The target was a Bacteroidota transposase of the IS200/IS605 family, possibly a single domain of the full protein.

Target sequence: MANPYKKVYLHIVFAVKHRQALLGKDWRDKVFAYIAGILNKRGHYSLAVNGYNDHVHIFFDYSCKELISDLVREIKKASNQYIVENIFTKNKFEWHNGYAVFSVGYRDKEIF

Starting nanobody sequence: QVQLVESGGGLVQAGASLRLSCAASGSVSSDVLKSMGWYRQAPGKQRELVAAIFLNFPYTNYADSVKGRFTISRDRAKNMVYLQMNSLKPEDTAVYYCNFAVLYDDGKEESWGQGTQVTVSS

Predicted structure:
Amino acid sequence: MANPYKKVYLHIVFAVKHRQALLGKDWRDKVFAYIAGILNKRGHYSLAVNGYNDHVHIFFDYSCKELISDLVREIKKASNQYIVENIFTKNKFEWHNGYAVFSVGYRDKEIF
Amino acid sequence: QVQLVESGGGLVQAGASLRLSCAASGSVSSDVLKSMGWYRQAPGKQRELVAAIFLNFPYTNYADSVKGRFTISRDRAKNMVYLQMNSLKPEDTAVYYCNFAVLYDDGKEESWGQGTQVTVSS
């Protein structure tokens, strides 16, 4: 008997720490694309990365090959470095400690 | 520590509305990511998320089964969170729990209310 096929779709949310270093409209899409790249390089499948000036939404097909906490740590570390190296903002940029993760239903996947 | 007190449950007919309230008290660091939400548990089922609201930025998340019918909202001045439940169905019958969560990269801390019963008769 074949094992059932499983898809695990997740929605991760985390926020910018400092009000003085929000995600600028002219560069936030570059950060979102960079995050999508991190997910794909680590063997997940990015469905959508978007957000506003103070938080990020990450929708993806989770490969189940690493802890979600390790993935989030790498996303925050690498994207923070990307922001700093590109001098997107003059102020100190940091992600807020903490994140939420939600499972995404089949119908919610189609809305992304 | 945060203490939570729910109110507003009851017995109603299908199609009716109820508004649940959750009063939060106590202290928590302002330097952490925080959420409040409503979970429910029907007999013999696991506790499930109904709706969540982030306290640090304007985002709400809803279970598929309640989208378009339920609305979570917040009164920041009163430290209150509300769940407006419209077009109630018998399937919504459950104990509803208020939740407060402090979220860290390496874990979370949660506080739960005592729960309030919502019963929807056909």
């Amino acid at each position: 008997m074949a094992n059932p096929y499983k898809k695990v779709y997740l929605h991760i949310v985390f926020a910018v720490k400092h009000r003085q270093a929000l995600l600028g409209k002219d560069w936030r899409d570059k950060v979102f694309a960079y995050i999508a790249g991190i997910l794909n390089k680590r063997g997940h499948y990015s469905l959508a990365v978007n957000g506003y000036n103070d938080h990020v939404h990450i929708f993806f097909d989770y490969s189940c090959k690493e802890l979600i906490s390790d993935l989030v740590r790498e996303i925050k570390k690498a994207s923070n470095q990307y922001i700093v190296e590109n001098i997107f903002t003059k102020n100190k940029f940091e992600w807020h400690n903490g994140y939420a993760v939600f499972s995404v239903g089949y119908r919610d996947k189609e809305i992304f | 520590q945060v203490q939570l007190v729910e109110s507003g449950g009851g017995l109603v007919q299908a199609g009716a509305s109820l508004r649940l309230s959750c009063a939060a008290s106590g202290s928590v660091s302002s330097d952490v990511l925080k959420s409040m939400g409503w979970y429910r548990q029907a007999p013999g089922k696991q506790r499930e998320l109904v709706a969540a609201i982030f306290l640090n930025f304007p985002y709400t998340n809803y279970a598929d089964s309640v989208k378009g019918r339920f609305t979570i909202s917040r009164d920041r001045a009163k430290n209150m969170v509300y769940l407006q439940m419209n077009s109630l169905k018998p399937e919504d019958t459950a104990v509803y729990y208020c939740n407060f969560a402090v979220l860290y990269d390496d874990g979370k801390e949660e506080s739960w209310g005592q729960g309030t019963q919502v019963t929807v008769s056909s």

The site centred on target strand residues, including His11, Val13, Ala15, His55, His57, Ala100 and Phe102, bordered by the His96–Tyr99 loop and by helices carrying Lys76 and Asp108. Residues were numbered sequentially along each chain, not by an antibody scheme. All structures and binding outcomes were computed, and none was tested experimentally. Each round edited the best design so far and was compared with it.

Round 1 introduced L33Y/F54Y, and the modelled interaction became much weaker. In the nanobody, Leu33 of CDR1 had rested on target Gly98 and Tyr99, while Phe54 of CDR2 had covered target Val13, Ala100 and Phe102. The variant could not be placed reliably. Added bulk or hydroxyl groups may have disturbed these largely nonpolar contacts, but the two edits could not be separated here.

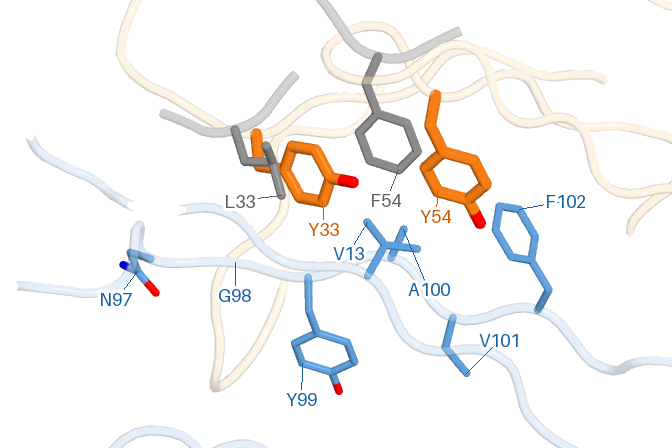
L33Y/F54Y near target Val13, Gly98, Tyr99, Ala100 and Phe102, with old side chains in gray, new ones in orange and target residues in blue. Here and below, any dashes link polar atoms that lie close in one sampled model; some don't hold up in repeat predictions, and the text doesn't count them.

In round 2, F54D also weakened the modelled interaction greatly, leaving no dependable binding geometry. Aspartate probably suited the target's Val13, Ala100 and Phe102 poorly because it removed a broad hydrophobic ring and offered a charge that is costly to bury.

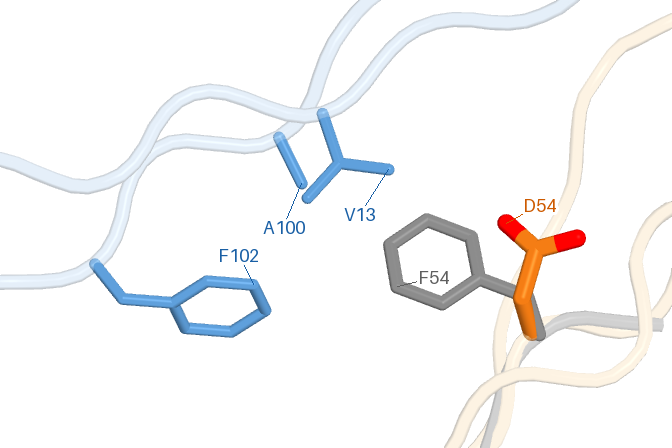
F54D laid onto the earlier design's pose, beside target Val13, Ala100 and Phe102.

Round 3 tested F57Y in CDR2 and gave a far weaker modelled interaction. Phe57 had contacted target Val13, Ala15 and His55, whereas tyrosine kept only Ala15. Nanobody Tyr59 gained target Val13, but Leu33 lost target Tyr99 and Phe54 lost target Phe102. The extra hydroxyl was apparently hard to accommodate without unsettling other contacts.

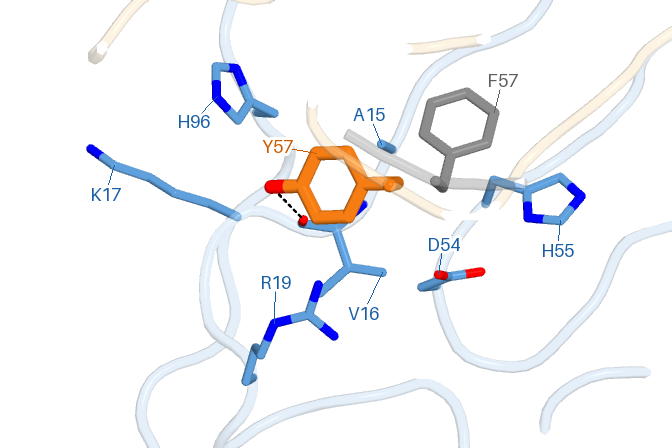
F57Y with target Ala15, Asp54, His55 and neighbouring residues.

With F57I/Y59G in round 4, the modelled interaction weakened sharply. Nanobody Tyr59, also in CDR2, had lain against target His11 and His57, so the pair removed two adjacent rings from the strand surface. No convincing complex emerged, plausibly because isoleucine and glycine covered too little of it.

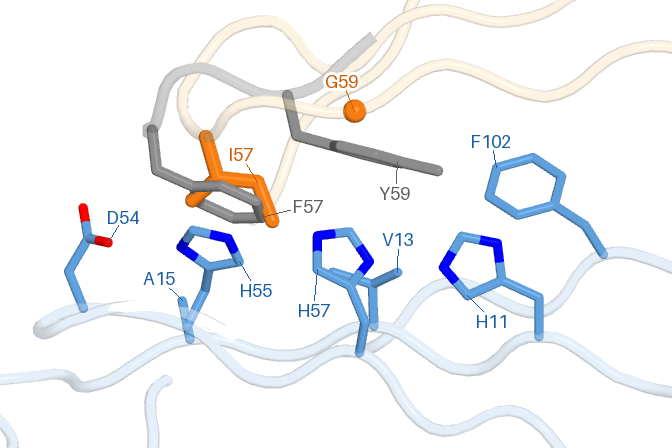
F57I/Y59G with target His11, Val13, Ala15, His55 and His57.

Round 5 combined F57Y/N61D, and the modelled interaction was much weaker. The nanobody adopted a different pose, with its Tyr57 against target Tyr99 and Ala100. In CDR2, Asn61 had touched target Phe102, whereas Asp61 met target His96 and hydrogen-bonded to the side chain and backbone of target His18. These new contacts evidently did not make up for the original arrangement. The starting design remained the best design so far.

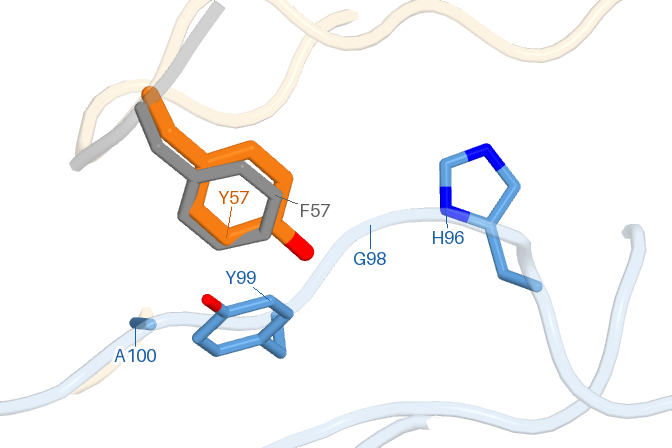
F57Y with the old binder laid onto the new pose, beside target His96, Gly98, Tyr99 and Ala100.

In round 6, N61Q/Y104F made the modelled interaction stronger. Nanobody Gln61 kept the contact with target Phe102 and added a hydrogen bond to target His11, presumably through its longer reach. In CDR3, Phe104 only grazed target residues 97–99, as tyrosine had. Both edits were carried forward, although neither could be credited alone.

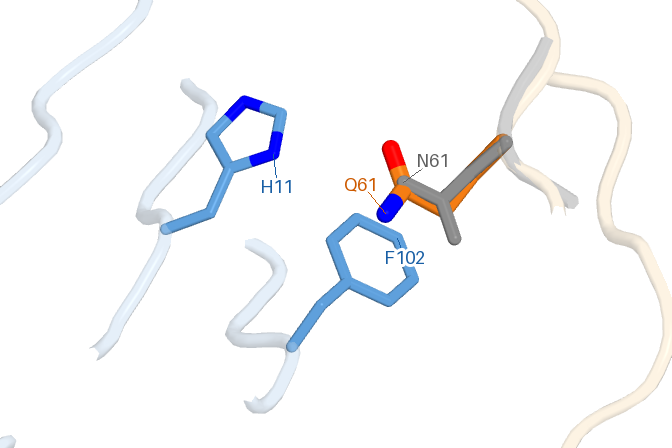
N61Q with target His11 and Phe102.

Round 7 applied S35M in CDR1, and the modelled interaction grew stronger. Serine had made no persistent contact, but methionine reached target Phe102, and nanobody Phe104 settled against target Asn97. A longer, flexible, nonpolar side chain may have filled space beside the target's aromatic ring. The edit joined the best design so far.

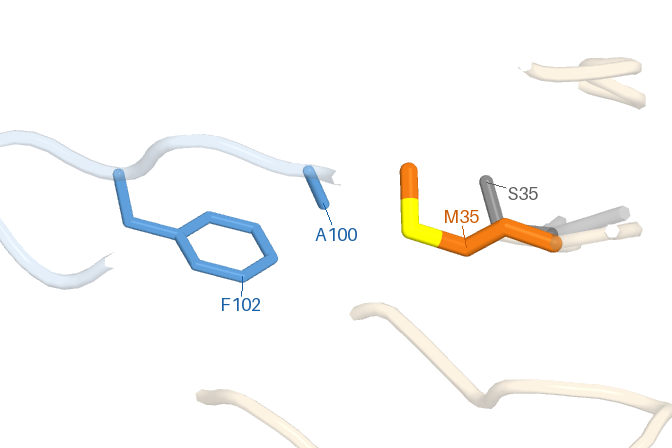
S35M with target Ala100 and Phe102.

Round 8 paired F54D/Y59D, which left the modelled interaction far weaker. Carboxylates replaced the nanobody rings that had covered target Val13, Ala100, Phe102, His11 and His57, and no reliable placement was found. Because F54D had been so damaging alone, this revealed little about position 59.

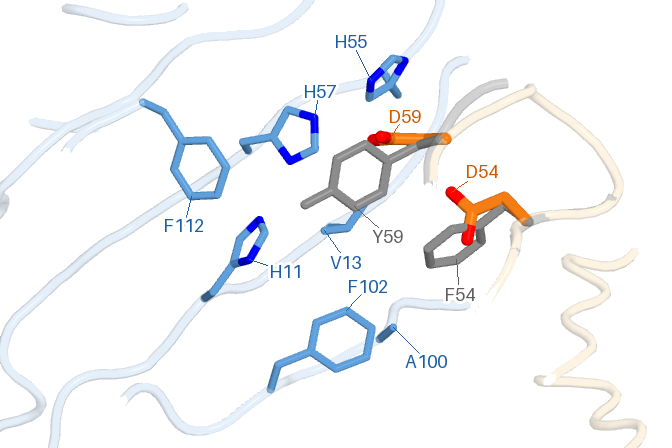
F54D/Y59D laid onto the earlier design's pose, near target His11, Val13, His57, Ala100 and Phe102.

After L103F in round 9, the modelled interaction was weaker. This CDR3 leucine had sat against target Tyr99 and Ala100, and phenylalanine extended the contact to Gly98. Nanobody Asp31 gained a salt bridge to target Lys17, and Leu33 regained target Tyr99. However, Gln61 lost its hydrogen bond to target His11, Phe104 left target Asn97, and Asp105 no longer lay against target Lys76. The larger ring seemed to win local contact at the expense of the wider fit.

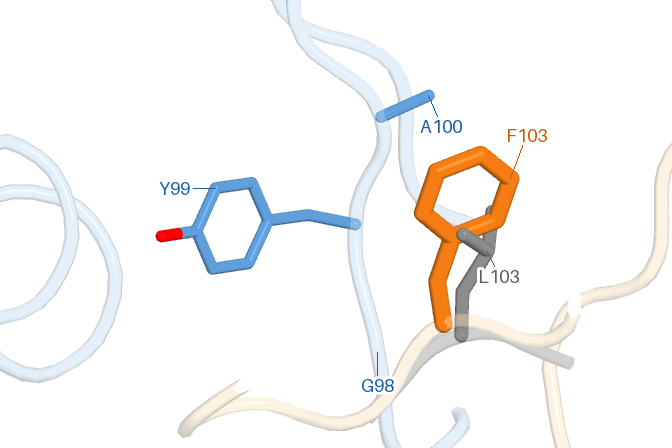
L103F with target Gly98, Tyr99 and Ala100.

Round 10 tested L33Y alone, and the modelled interaction weakened greatly. Leucine had rested on target Gly98, whereas the tyrosine variant had no well-defined position on the target. A residue lying against a glycine is close to the backbone and probably had little room for a ring. This edit might therefore have been enough to explain round 1.

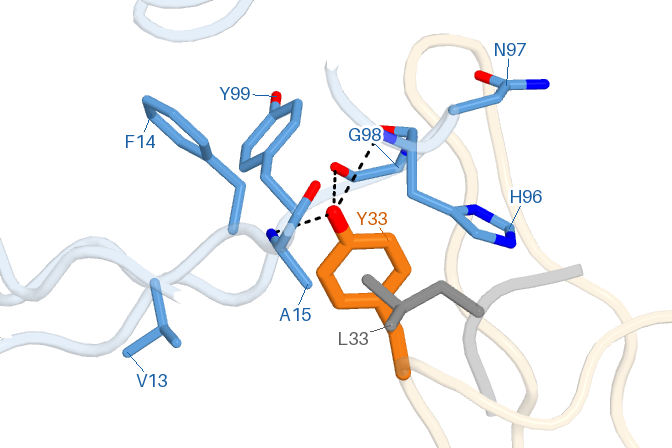
L33Y with target His96, Asn97, Gly98, Tyr99 and nearby strand residues.

In round 11, F57I left the modelled interaction essentially unchanged. Isoleucine kept target His55 and exchanged Val13 and Ala15 for Asp54. Nanobody Leu33 regained target Tyr99, while Gln61 lost its hydrogen bond. Position 57 thus appeared to accept a smaller nonpolar side chain, which pointed to Y59G as the likelier cause in round 4, although the backgrounds differed. Phe57 was retained.

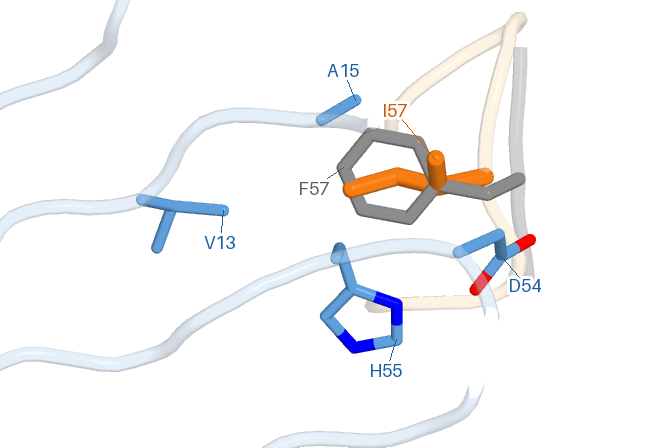
F57I with target Val13, Ala15, Asp54 and His55.

Round 12 introduced D31E/Y59I and weakened the modelled interaction. CDR1 residue 31 only brushed target His96 in either form. Isoleucine at 59 kept target His57 but traded His11 for His55, while nanobody Phe104 and Asp105 lost their packing against target Asn97 and Lys76, respectively. Losing the ring between the histidines was a plausible cause, though a contribution from D31E could not be excluded.

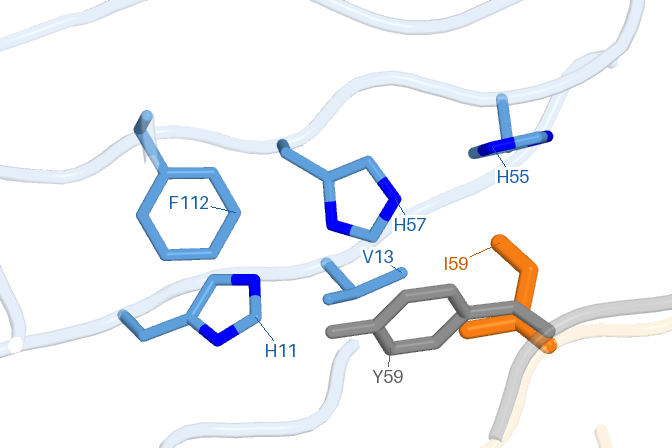
Y59I with target His11, Val13, His55 and His57.

The reversion Q61N in round 13 made no appreciable difference to the modelled interaction. Asparagine still touched target Phe102, and nanobody Tyr59 took over hydrogen bonding to target His11, while Asp105 lost its packing against target Lys76. The glutamine's hydrogen bond therefore looked replaceable, but Gln61 stayed in the best design so far.

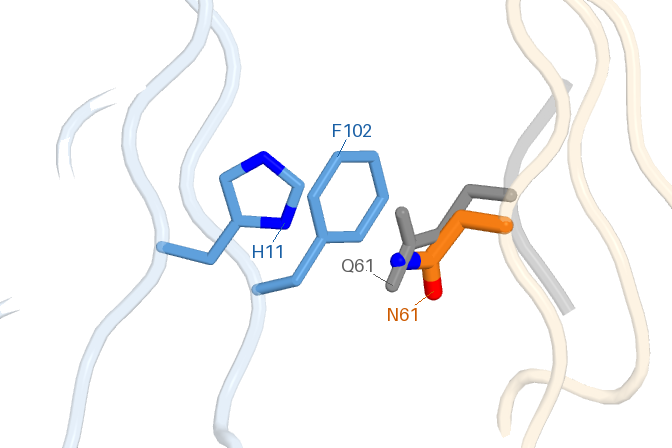
Q61N with target His11 and Phe102.

Round 14 tried L33I/F104Y, and the modelled interaction held about steady. Nanobody residue 33 shifted from target Gly98 to His96, and residue 104 contacted target Asn97 with or without its hydroxyl. Both conservative edits appeared tolerable, but they were not kept. Since undoing either edit from round 6 had cost little, the source of that gain remained unresolved.

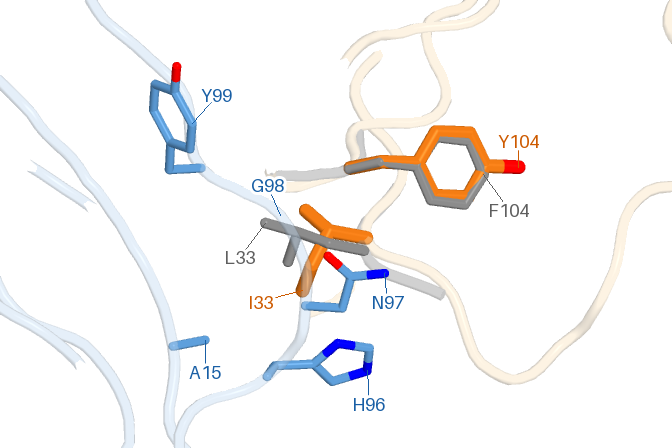
L33I/F104Y with target His96, Asn97, Gly98 and Tyr99.

In round 15, V32G in CDR1 strengthened the modelled interaction. Valine had only skimmed target His96, and glycine only skimmed His96 and Asn97, but its neighbours gained. Nanobody Asp31 hydrogen-bonded to target Asn97, and Leu33 formed a backbone-to-backbone hydrogen bond with the same residue, although Gln61 lost its bond to target His11. Glycine's conformational freedom probably let CDR1 fit more closely against the target loop. The edit was carried forward.

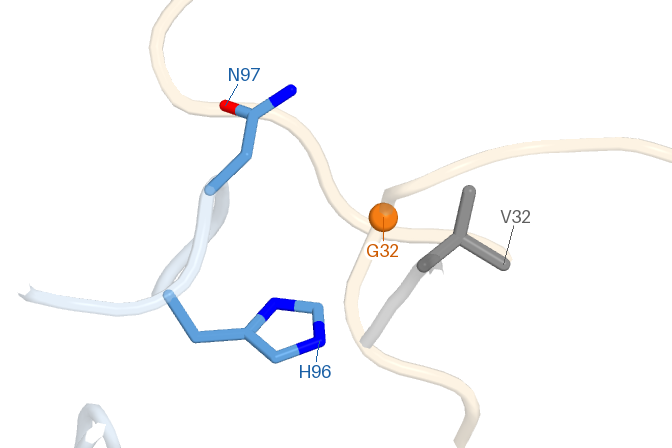
V32G with target His96 and Asn97.

Round 16 tested Y59L, and the modelled interaction became weaker. Leucine kept target His57 and reached Val13 but lost His11, as isoleucine had. This single edit supported the inference that a flat aromatic side chain spanned the two histidines better than a branched aliphatic one. Tyr59 was retained.

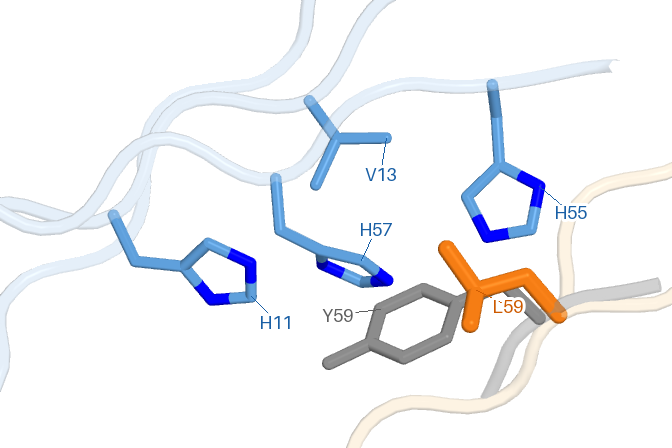
Y59L with target His11, Val13, His55 and His57.

The best design overall came from round 15 and carried V32G/S35M/N61Q/Y104F. Its modelled interaction was much stronger than that of the starting nanobody, and its interface was predicted with confidence.

Final nanobody sequence: QVQLVESGGGLVQAGASLRLSCAASGSVSSDGLKMMGWYRQAPGKQRELVAAIFLNFPYTQYADSVKGRFTISRDRAKNMVYLQMNSLKPEDTAVYYCNFAVLFDDGKEESWGQGTQVTVSS

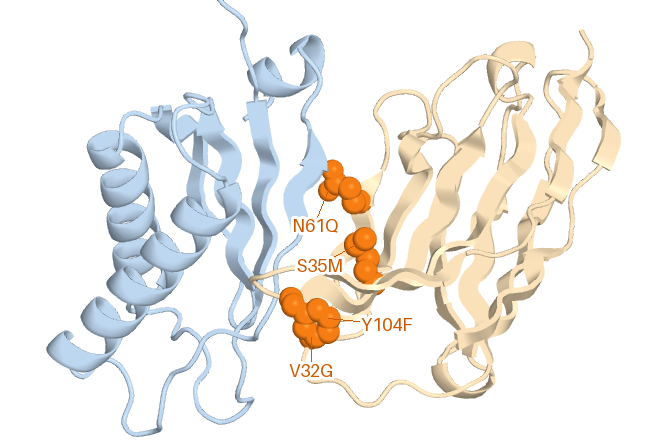
The whole final complex, with the target in pale blue, the binder in pale orange and side chains that differ from the start as orange spheres.

Taken together, the predictions favoured hydrophobic and aromatic cover over the target's strands. In the nanobody, this meant phenylalanine at 54 against target Ala100 and Phe102, phenylalanine or isoleucine at 57 near target His55, and tyrosine at 59 across target His11 and His57. Methionine was preferred to serine at 35, although its contact with target Phe102 was not evident in the final model. Nanobody position 61 accepted either amide, and 104 appeared to accept either phenylalanine or tyrosine.

Along the target's His96–Tyr99 loop, the predictions favoured compact side chains and backbone hydrogen bonds: glycine at nanobody position 32, leucine or possibly isoleucine at 33, and leucine at 103. Nanobody Asp31 bonded to this loop, as did Asp105, which also formed a salt bridge with target Lys76 but was never varied. The predictions argued against bulky rings at nanobody positions 33 and 103, a carboxylate at 54, tyrosine at 57 and loss of the ring at 59.